The surface this nanobody covers on its target, a Roadblock/LAMTOR2 domain-containing protein, centres on a short stretch of strand and the loop leading into it, with helices at its borders.

Target sequence: MSSKTEMLNELLLDLSRASQGNVEASAVISKSQGLTICSHYPEGTDENLVPDEDVIAGRSTQIQEATRKVFKQLKRGPLVRMLIEGETGYVIICDAGADAILAVLTTKRANIGYMFFMMTRIAKRIEKVLS

Starting nanobody: EVQLVESGGRLVRTGGSLRLSCAASGRSISTLNMGWFRQAPGKEREVVAAIQGKGGRTWHADFVKGRFTISRDNAKNTVYLQMNSLKPEDTAVYYCAAAKKGAILLPLIDYWGQGTQVTVSS

A model of the two together, with the target as the first chain:
């Protein structure tokens, strides 16, 4: 078993703990292959009420790629992160190095500013694990 | 537990074709994400193509897209790499690789084959 996968799992656990129960799912995704590298579903998560990790990986990759093309045409510079508000929660997506995406699904109660701060820190650590 | 054995590497001329095979034992390839890496002398090992165990979705690196095709035969527990329009820069040792979970990326590989040499002459 790869110790790199264990390191990434610990990073997602750290992010979940820092959110004080507001992370419902998180994943590290290969941008090039569109496959989940690892995912975390906090204890007590009803698997029937949160999306499968393959859905998170495919949809996150799809929407980020489309958004990058839009940003190029709008000349807003490189995409930094996406915050997508749904009726019951948020989806937050950012890069974690050249080939990885960090995707997090949160409740509506999540402290968004704190999530941005924590995800930035976690994304840098993910990049180091995968480099 | 899982063993991967590559075959089919040989010398071919520029523009030629070659098919590599990777026979897996110990586990069904339908439960593994699998792929091919290559390593030229003095260079780092790089991913060439991948095939997802569940569903069989494939991916190919840009530098081989349109020329190389990964495929599999679950009944033979074997993964293939069809290489067409070969160029001298394709010269490398080709490795079969598998991961129980995750993408086919160098840090995440659980099982490696021993490699098979492909040499493309001008």
């Amino acid at each position: 078993m790869s110790s790199k996968t264990e390191m990434l799992n610990e990073l997602l656990l750290d992010l979940s703990r820092a959110s004080q129960g507001n992370v419902e799912a998180s994943a590290v995704i290969s941008k090039s292959q569109g496959l989940t590298i690892c995912s975390h579903y906090p204890e007590g998560t009803d698997e029937n009420l949160v999306p499968d990790e393959d859905v998170i990986a495919g949809r996150s990759t799809q929407i980020q790629e489309a958004t990058r093309k839009v940003f190029k045409q709008l000349k807003r510079g490189p995409l930094v992160r996406m915050l997508i508000e749904g009726e019951t929660g948020y989806v937050i997506i950012c890069d974690a190095g050249a080939d990885a995406i960090l995707a997090v699904l949160t409740t509506k109660r999540a402290n968004i500013g704190y999530m941005f701060f924590m995800m930035t820190r976690i994304a840098k650590r993910i990049e180091k694990v995968l480099s | 537990e899982v063993q991967l054995v590559e075959s089919g590497g040989r010398l071919v001329r520029t523009g030629g074709s070659l098919r590599l095979s990777c026979a897996a034992s110990g586990r069904s390839i339908s439960t593994l994400n699998m792929g091919w890496f290559r390593q030229a002398p003095g260079k780092e090992r790089e991913v060439v193509a991948a095939i997802q165990g569940k569903g069989g979705r494939t991916w190919h690196a840009d530098f081989v897209k349109g020329r190389f095709t990964i495929s599999r035969d679950n009944a033979k527990n074997t993964v293939y790499l069809q290489m067409n329009s070969l160029k001298p820069e394709d010269t490398a040792v080709y490795y079969c690789a598998a991961a129980k979970k995750g993408a086919i990326l160098l840090p995440l590989i659980d099982y490696w084959g021993q490699g098979t040499q492909v040499t493309v002459s001008s």

The structures here are computed, and every verdict rests on a predicted interface rather than a measured affinity. Numbering runs sequentially along each chain and follows no antibody scheme.

At the start, the binder's CDR2 loop meets target residues S32 to L35, while CDR3 reaches target Q33, I37 and L130. Each mutant is made from the best design so far, called the parent, and compared with it.

## Mutant 1: A103L

In CDR3, A103 rests against target Q33. With A103L in place, predicted binding stays about level. The leucine lies along target L35, T36 and I37, and binder R57 gains a salt bridge to target D54. Extra contacts need not mean a better design, and the edit is dropped.

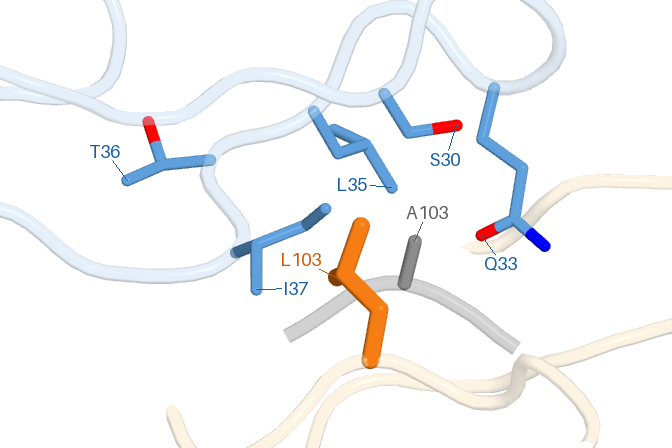
A103L near target Q33, L35, T36 and I37, with the old side chain gray, the new one orange and target residues blue. Throughout, dashed lines are the polar contacts of just the one model drawn; the text goes by what most predictions agree on, which may be fewer bonds.

## Mutant 2: Q52K

Q52K puts a positive charge in CDR2, where glutamine touches target L35. Predicted binding holds, so the parent stays. The lysine forms salt bridges with target E53 and D54 but leaves L35, perhaps an even trade.

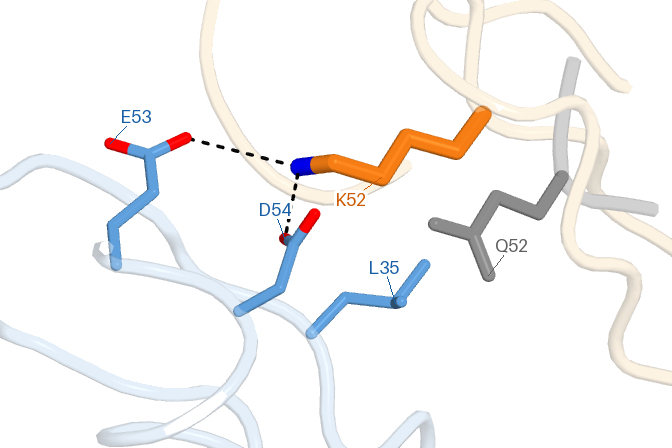
Q52K beside target L35, E53 and D54.

## Mutant 3: I104Y

The backbone of CDR3 residue I104 hydrogen-bonds to target Q33. Against the parent, I104Y ranks far lower for predicted binding and is discarded. The mutant cannot be placed reliably on the target. A bulky ring may disturb the loop shape that presents this backbone.

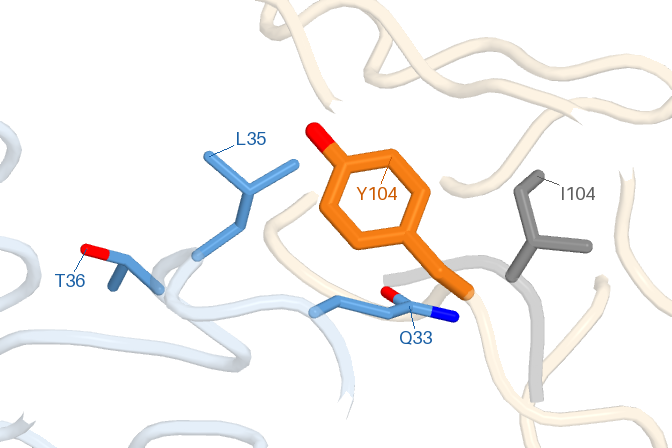
I104Y with target Q33, L35 and T36.

## Mutant 4: G102E and L108P

In CDR3, G102 grazes target T36 and I37, while L108 sits against target I37 and L130. The double mutant is predicted to be a far weaker binder than the parent, which stays. No dependable pose emerges. Glutamate could crowd the strand, or proline could distort the loop, but their effects cannot be separated.

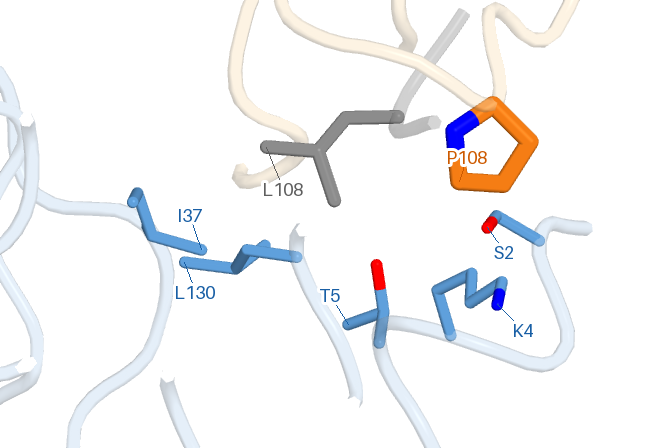
L108P, overlaid on the parent's pose, near target K4, I37 and L130.

## Mutant 5: I104L and D110G

I104 supplies the backbone bond to target Q33, and D110 in CDR3 brushes target M1 and S2. For this pair, the computed call is worse, and neither edit is kept. The binder's placement is uncertain, so contacts cannot show which edit is responsible.

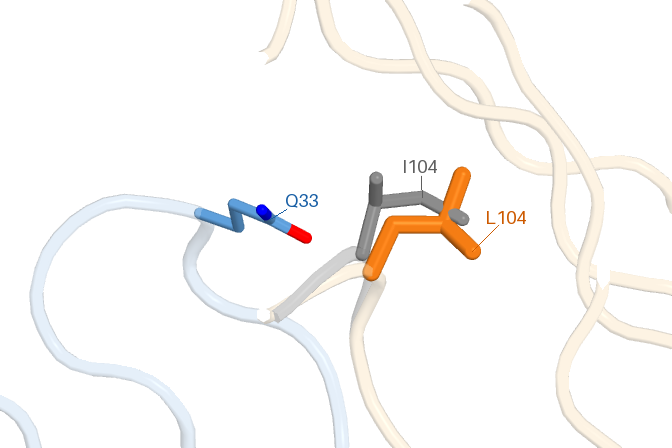
I104L next to target Q33.

## Mutant 6: S28T and Q52L

S28 in CDR1 has no lasting target contact, while Q52 leans on target L35. Introduced into the parent, these edits produce essentially no change in predicted binding and are set aside. T28 makes no steady contact either, and L52 still meets L35, suggesting that this packing does not need glutamine's amide.

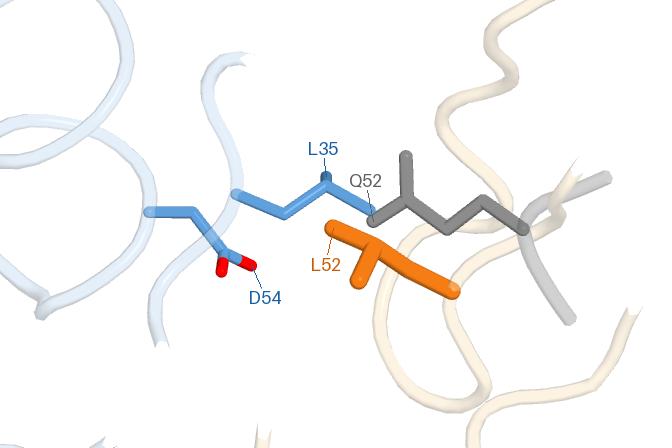
Q52L with target L35 and D54.

## Mutant 7: L108V

This edit shortens the side chain lying against target I37 and L130. With L108V in place, predicted binding falls, so leucine remains. The model finds no reliable pose. Valine is also hydrophobic, which suggests that reach or shape matters here.

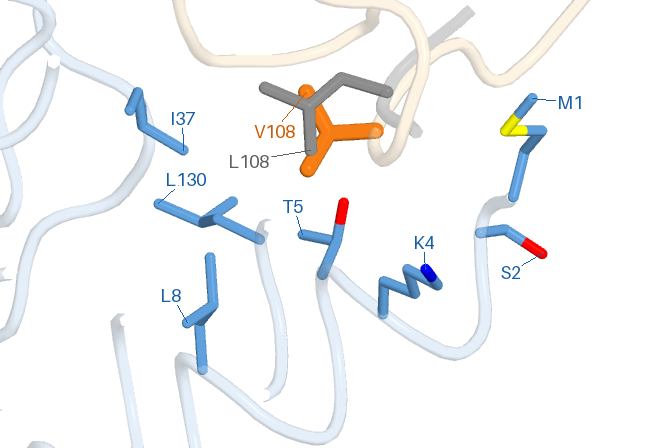
L108V among target K4, T5, L8, I37 and L130.

## Mutant 8: A50N and I104S

A50 in CDR2 lightly touches target Q33, the residue bonded to the backbone of binder I104. When both side chains become polar, predicted binding worsens, and the parent stays. The pose is unresolved. Isoleucine may support the loop's shape, although A50N could also explain the loss.

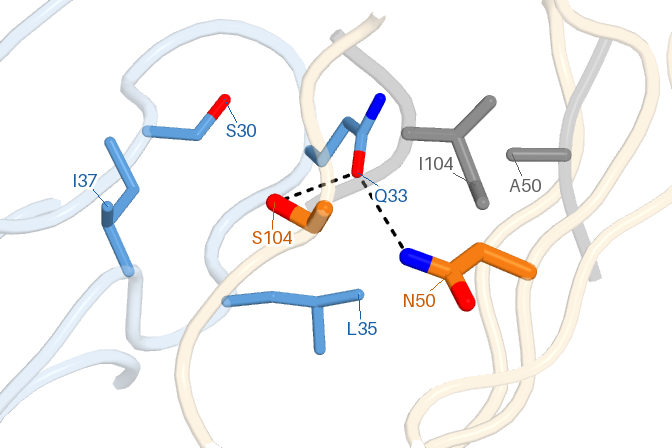
I104S and A50N around target S30, Q33, L35 and I37.

## Mutant 9: K101S

K101 in CDR3 has no consistent partner on the target. Compared with the parent, K101S ranks about equally for predicted binding and is not adopted. The serine only skims target T5 and I37, apparently too lightly to matter.

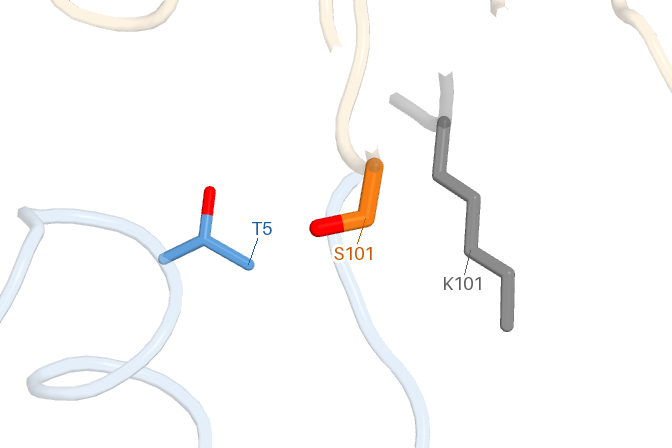
K101S near target T5.

## Mutant 10: M34L, K101S and D110L

Binder M34, in CDR1, and K101 lack steady target contacts, while D110 grazes target M1 and S2. The triple mutant is predicted to be a stronger binder and becomes the parent.

S101 now packs against target I37 and hydrogen-bonds to its backbone, and binder G102 pairs backbone to backbone with target T36. Binder R57 gains packing on target L35, while W59 loses its packing on target S32. Neither new leucine holds a target contact. Since K101S alone was neutral, one or both may help indirectly, perhaps by settling CDR3 against the strand.

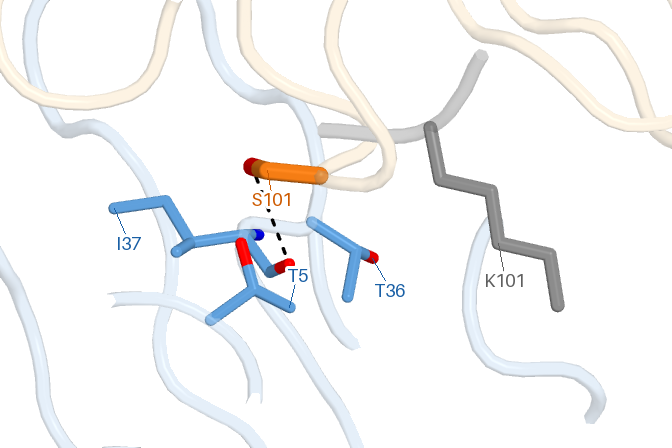
K101S with target T5, T36 and I37.

## Mutant 11: L108I

L108I keeps the size of the side chain touching target I37 and L130 but moves its branch point. The computed call is far worse, and leucine is retained. No trustworthy pose remains. Isoleucine, like valine, branches next to the backbone, a shape that may fit poorly here.

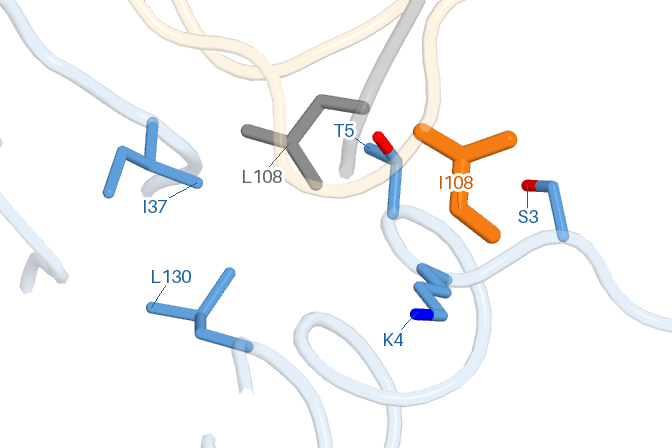
L108I, superimposed on the parent's pose, near target K4, T5, I37 and L130.

## Mutant 12: Q52K

Binder Q52 still rests on target L35. Introduced into the current parent, Q52K produces a large gain in predicted binding and is carried forward.

The lysine forms salt bridges with target E53 and D54 while keeping its contact with L35, and binder L108 adds packing against target K4. In mutant 2, the same salt bridges came without the L35 contact. The intervening edits may position lysine to use both its hydrocarbon stem and its charged tip.

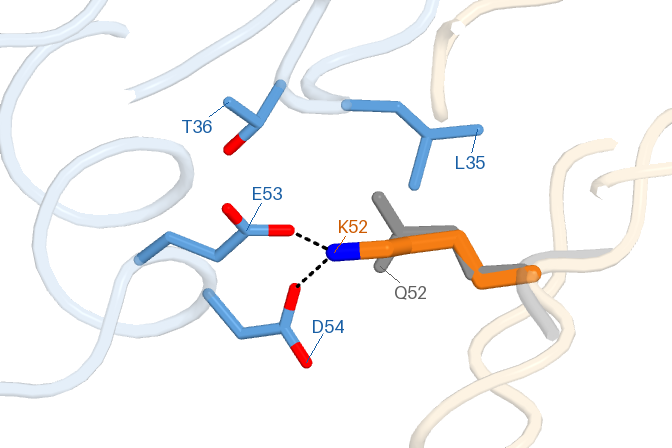
Q52K alongside target L35, T36, E53 and D54.

## Mutant 13: R57L and L105V

R57 in CDR2 hydrogen-bonds to the backbone of target G34 and D54 and touches L35. L105 in CDR3 lies against target I37. With both edits in place, predicted binding falls, and the parent stays.

L57 packs against target L35 and D54 without those hydrogen bonds, and V105 only brushes target S30, Q33 and D99. Binder P107 gains contact with target L130, but target I37 loses its bond to S101 and its packing with L108. Either edit could be loosening the hold on the strand.

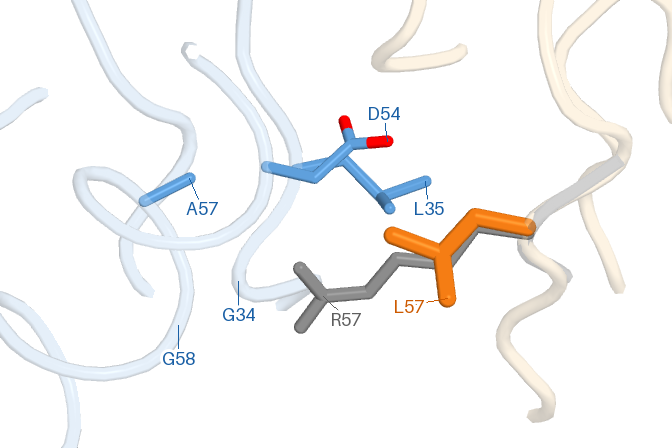
R57L near target G34, L35 and D54.

## Mutant 14: K52M, T58I and S101K

K52 pairs with target E53 and D54, S101 bonds to target I37, and T58 in CDR2 has no stable contact. When all three change, predicted binding worsens sharply, and the mutant is rejected.

M52 keeps target L35 but cannot form salt bridges, and K101 meets target T5 instead of I37. Binder G102 loses its bond to target T36, and A103 its packing on I37. Both the lost charge pairing and the looser CDR3 plausibly contribute.

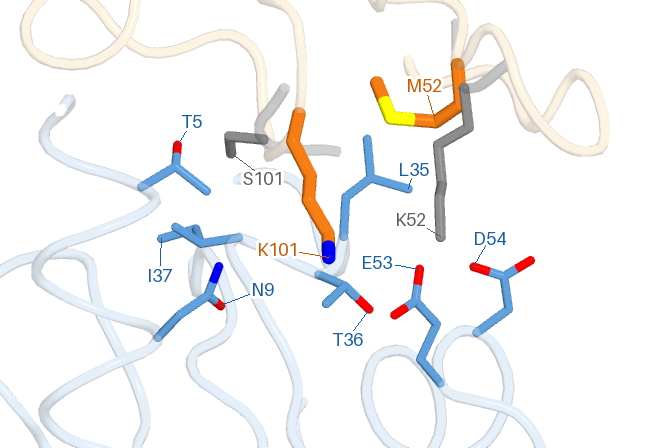
K52M and S101K with target T5, L35, I37, E53 and D54.

## Mutant 15: T58I

Here T58, which has no regular target partner, changes alone. Benchmarked against the parent, T58I ranks about equally for predicted binding and is not kept. Isoleucine makes no steady contact either, suggesting that the previous loss came mainly from the other edits.

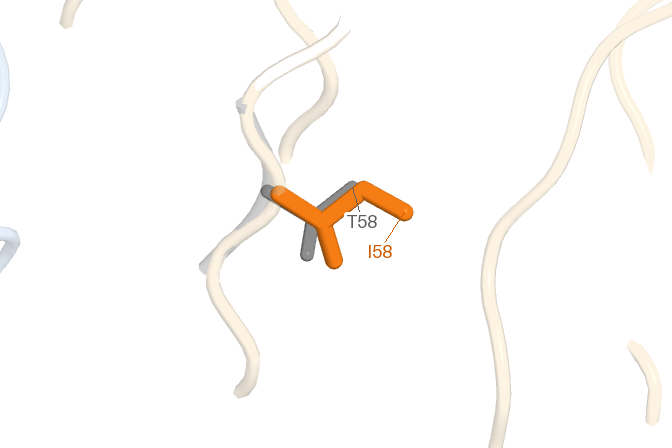
T58I, with no target residue close enough to draw.

## Mutant 16: G53S and T58I

Neither G53 nor T58 in CDR2 consistently touches the target. This double mutant is predicted to bind more strongly than the parent and replaces it.

The new side chains also lack steady contacts, but binder K52 gains a hydrogen bond to target T36, while R57 loses its bonds to the backbone of target G34 and D54. Because T58I alone was neutral, the gain points to G53S, alone or together with I58. Replacing a flexible glycine may steady the loop beside K52.

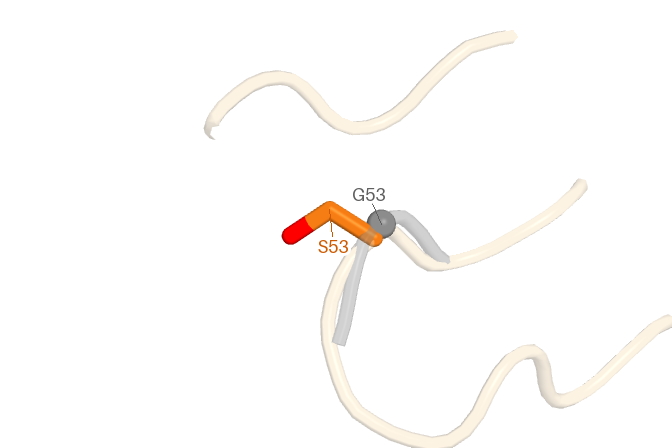
G53S, with no target residue near enough to be shown.

## Mutant 17: S101T, A103S and L108Y

S101 bonds to target I37. A103 packs against target L35 and I37 and pairs with the backbone of T36, while L108 touches target K4, I37 and L130. For these three edits, the computed call is far worse, and the parent stands. With no credible pose, the cause is open: an added methyl, a polar group among hydrophobic neighbours or an oversized ring could each interfere.

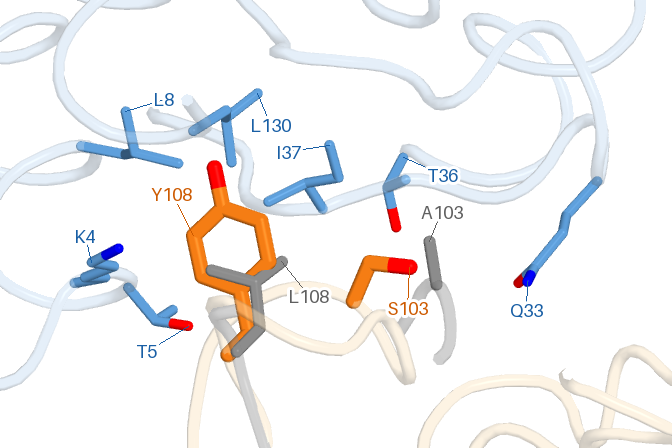
A103S and L108Y, laid onto the parent's pose, near target K4, T36, I37 and L130.

## What the target wants

The best design overall is mutant 16, carrying M34L, Q52K, G53S, T58I, K101S and D110L. Its interface is modelled with confidence, and its predicted binding is far better than that of the start.

Final nanobody: EVQLVESGGRLVRTGGSLRLSCAASGRSISTLNLGWFRQAPGKEREVVAAIKSKGGRIWHADFVKGRFTISRDNAKNTVYLQMNSLKPEDTAVYYCAAAKSGAILLPLILYWGQGTQVTVSS

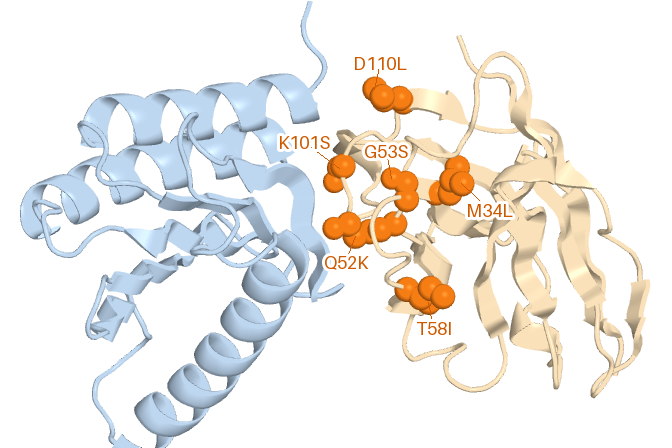
The final complex, with the target pale blue, the binder pale orange and side chains that differ from the start as orange spheres.

The predictions favor a CDR3 lying closely along the target strand. Small residues serve here: serine at 101 bonds to the backbone of target I37, while G102 and A103 pair with that of T36. Around them, I104 bonds through its backbone to target Q33, L105 and L108 cover I37, and K100 forms a salt bridge with target E6.

In CDR2, they favor lysine at 52, spanning target L35 and the acidic E53 and D54, with serine beside it and W59 on target S32 and Q33. Context matters, since Q52K pays off only in a parent already carrying M34L, K101S and D110L.

The predictions argue against replacing L108, even with valine or isoleucine, and against tyrosine at 104. Less certainly, because the edits came in groups, they also disfavor other replacements for I104, larger side chains at 101 and 102, removing the charge at 52, and changing R57 and L105 together.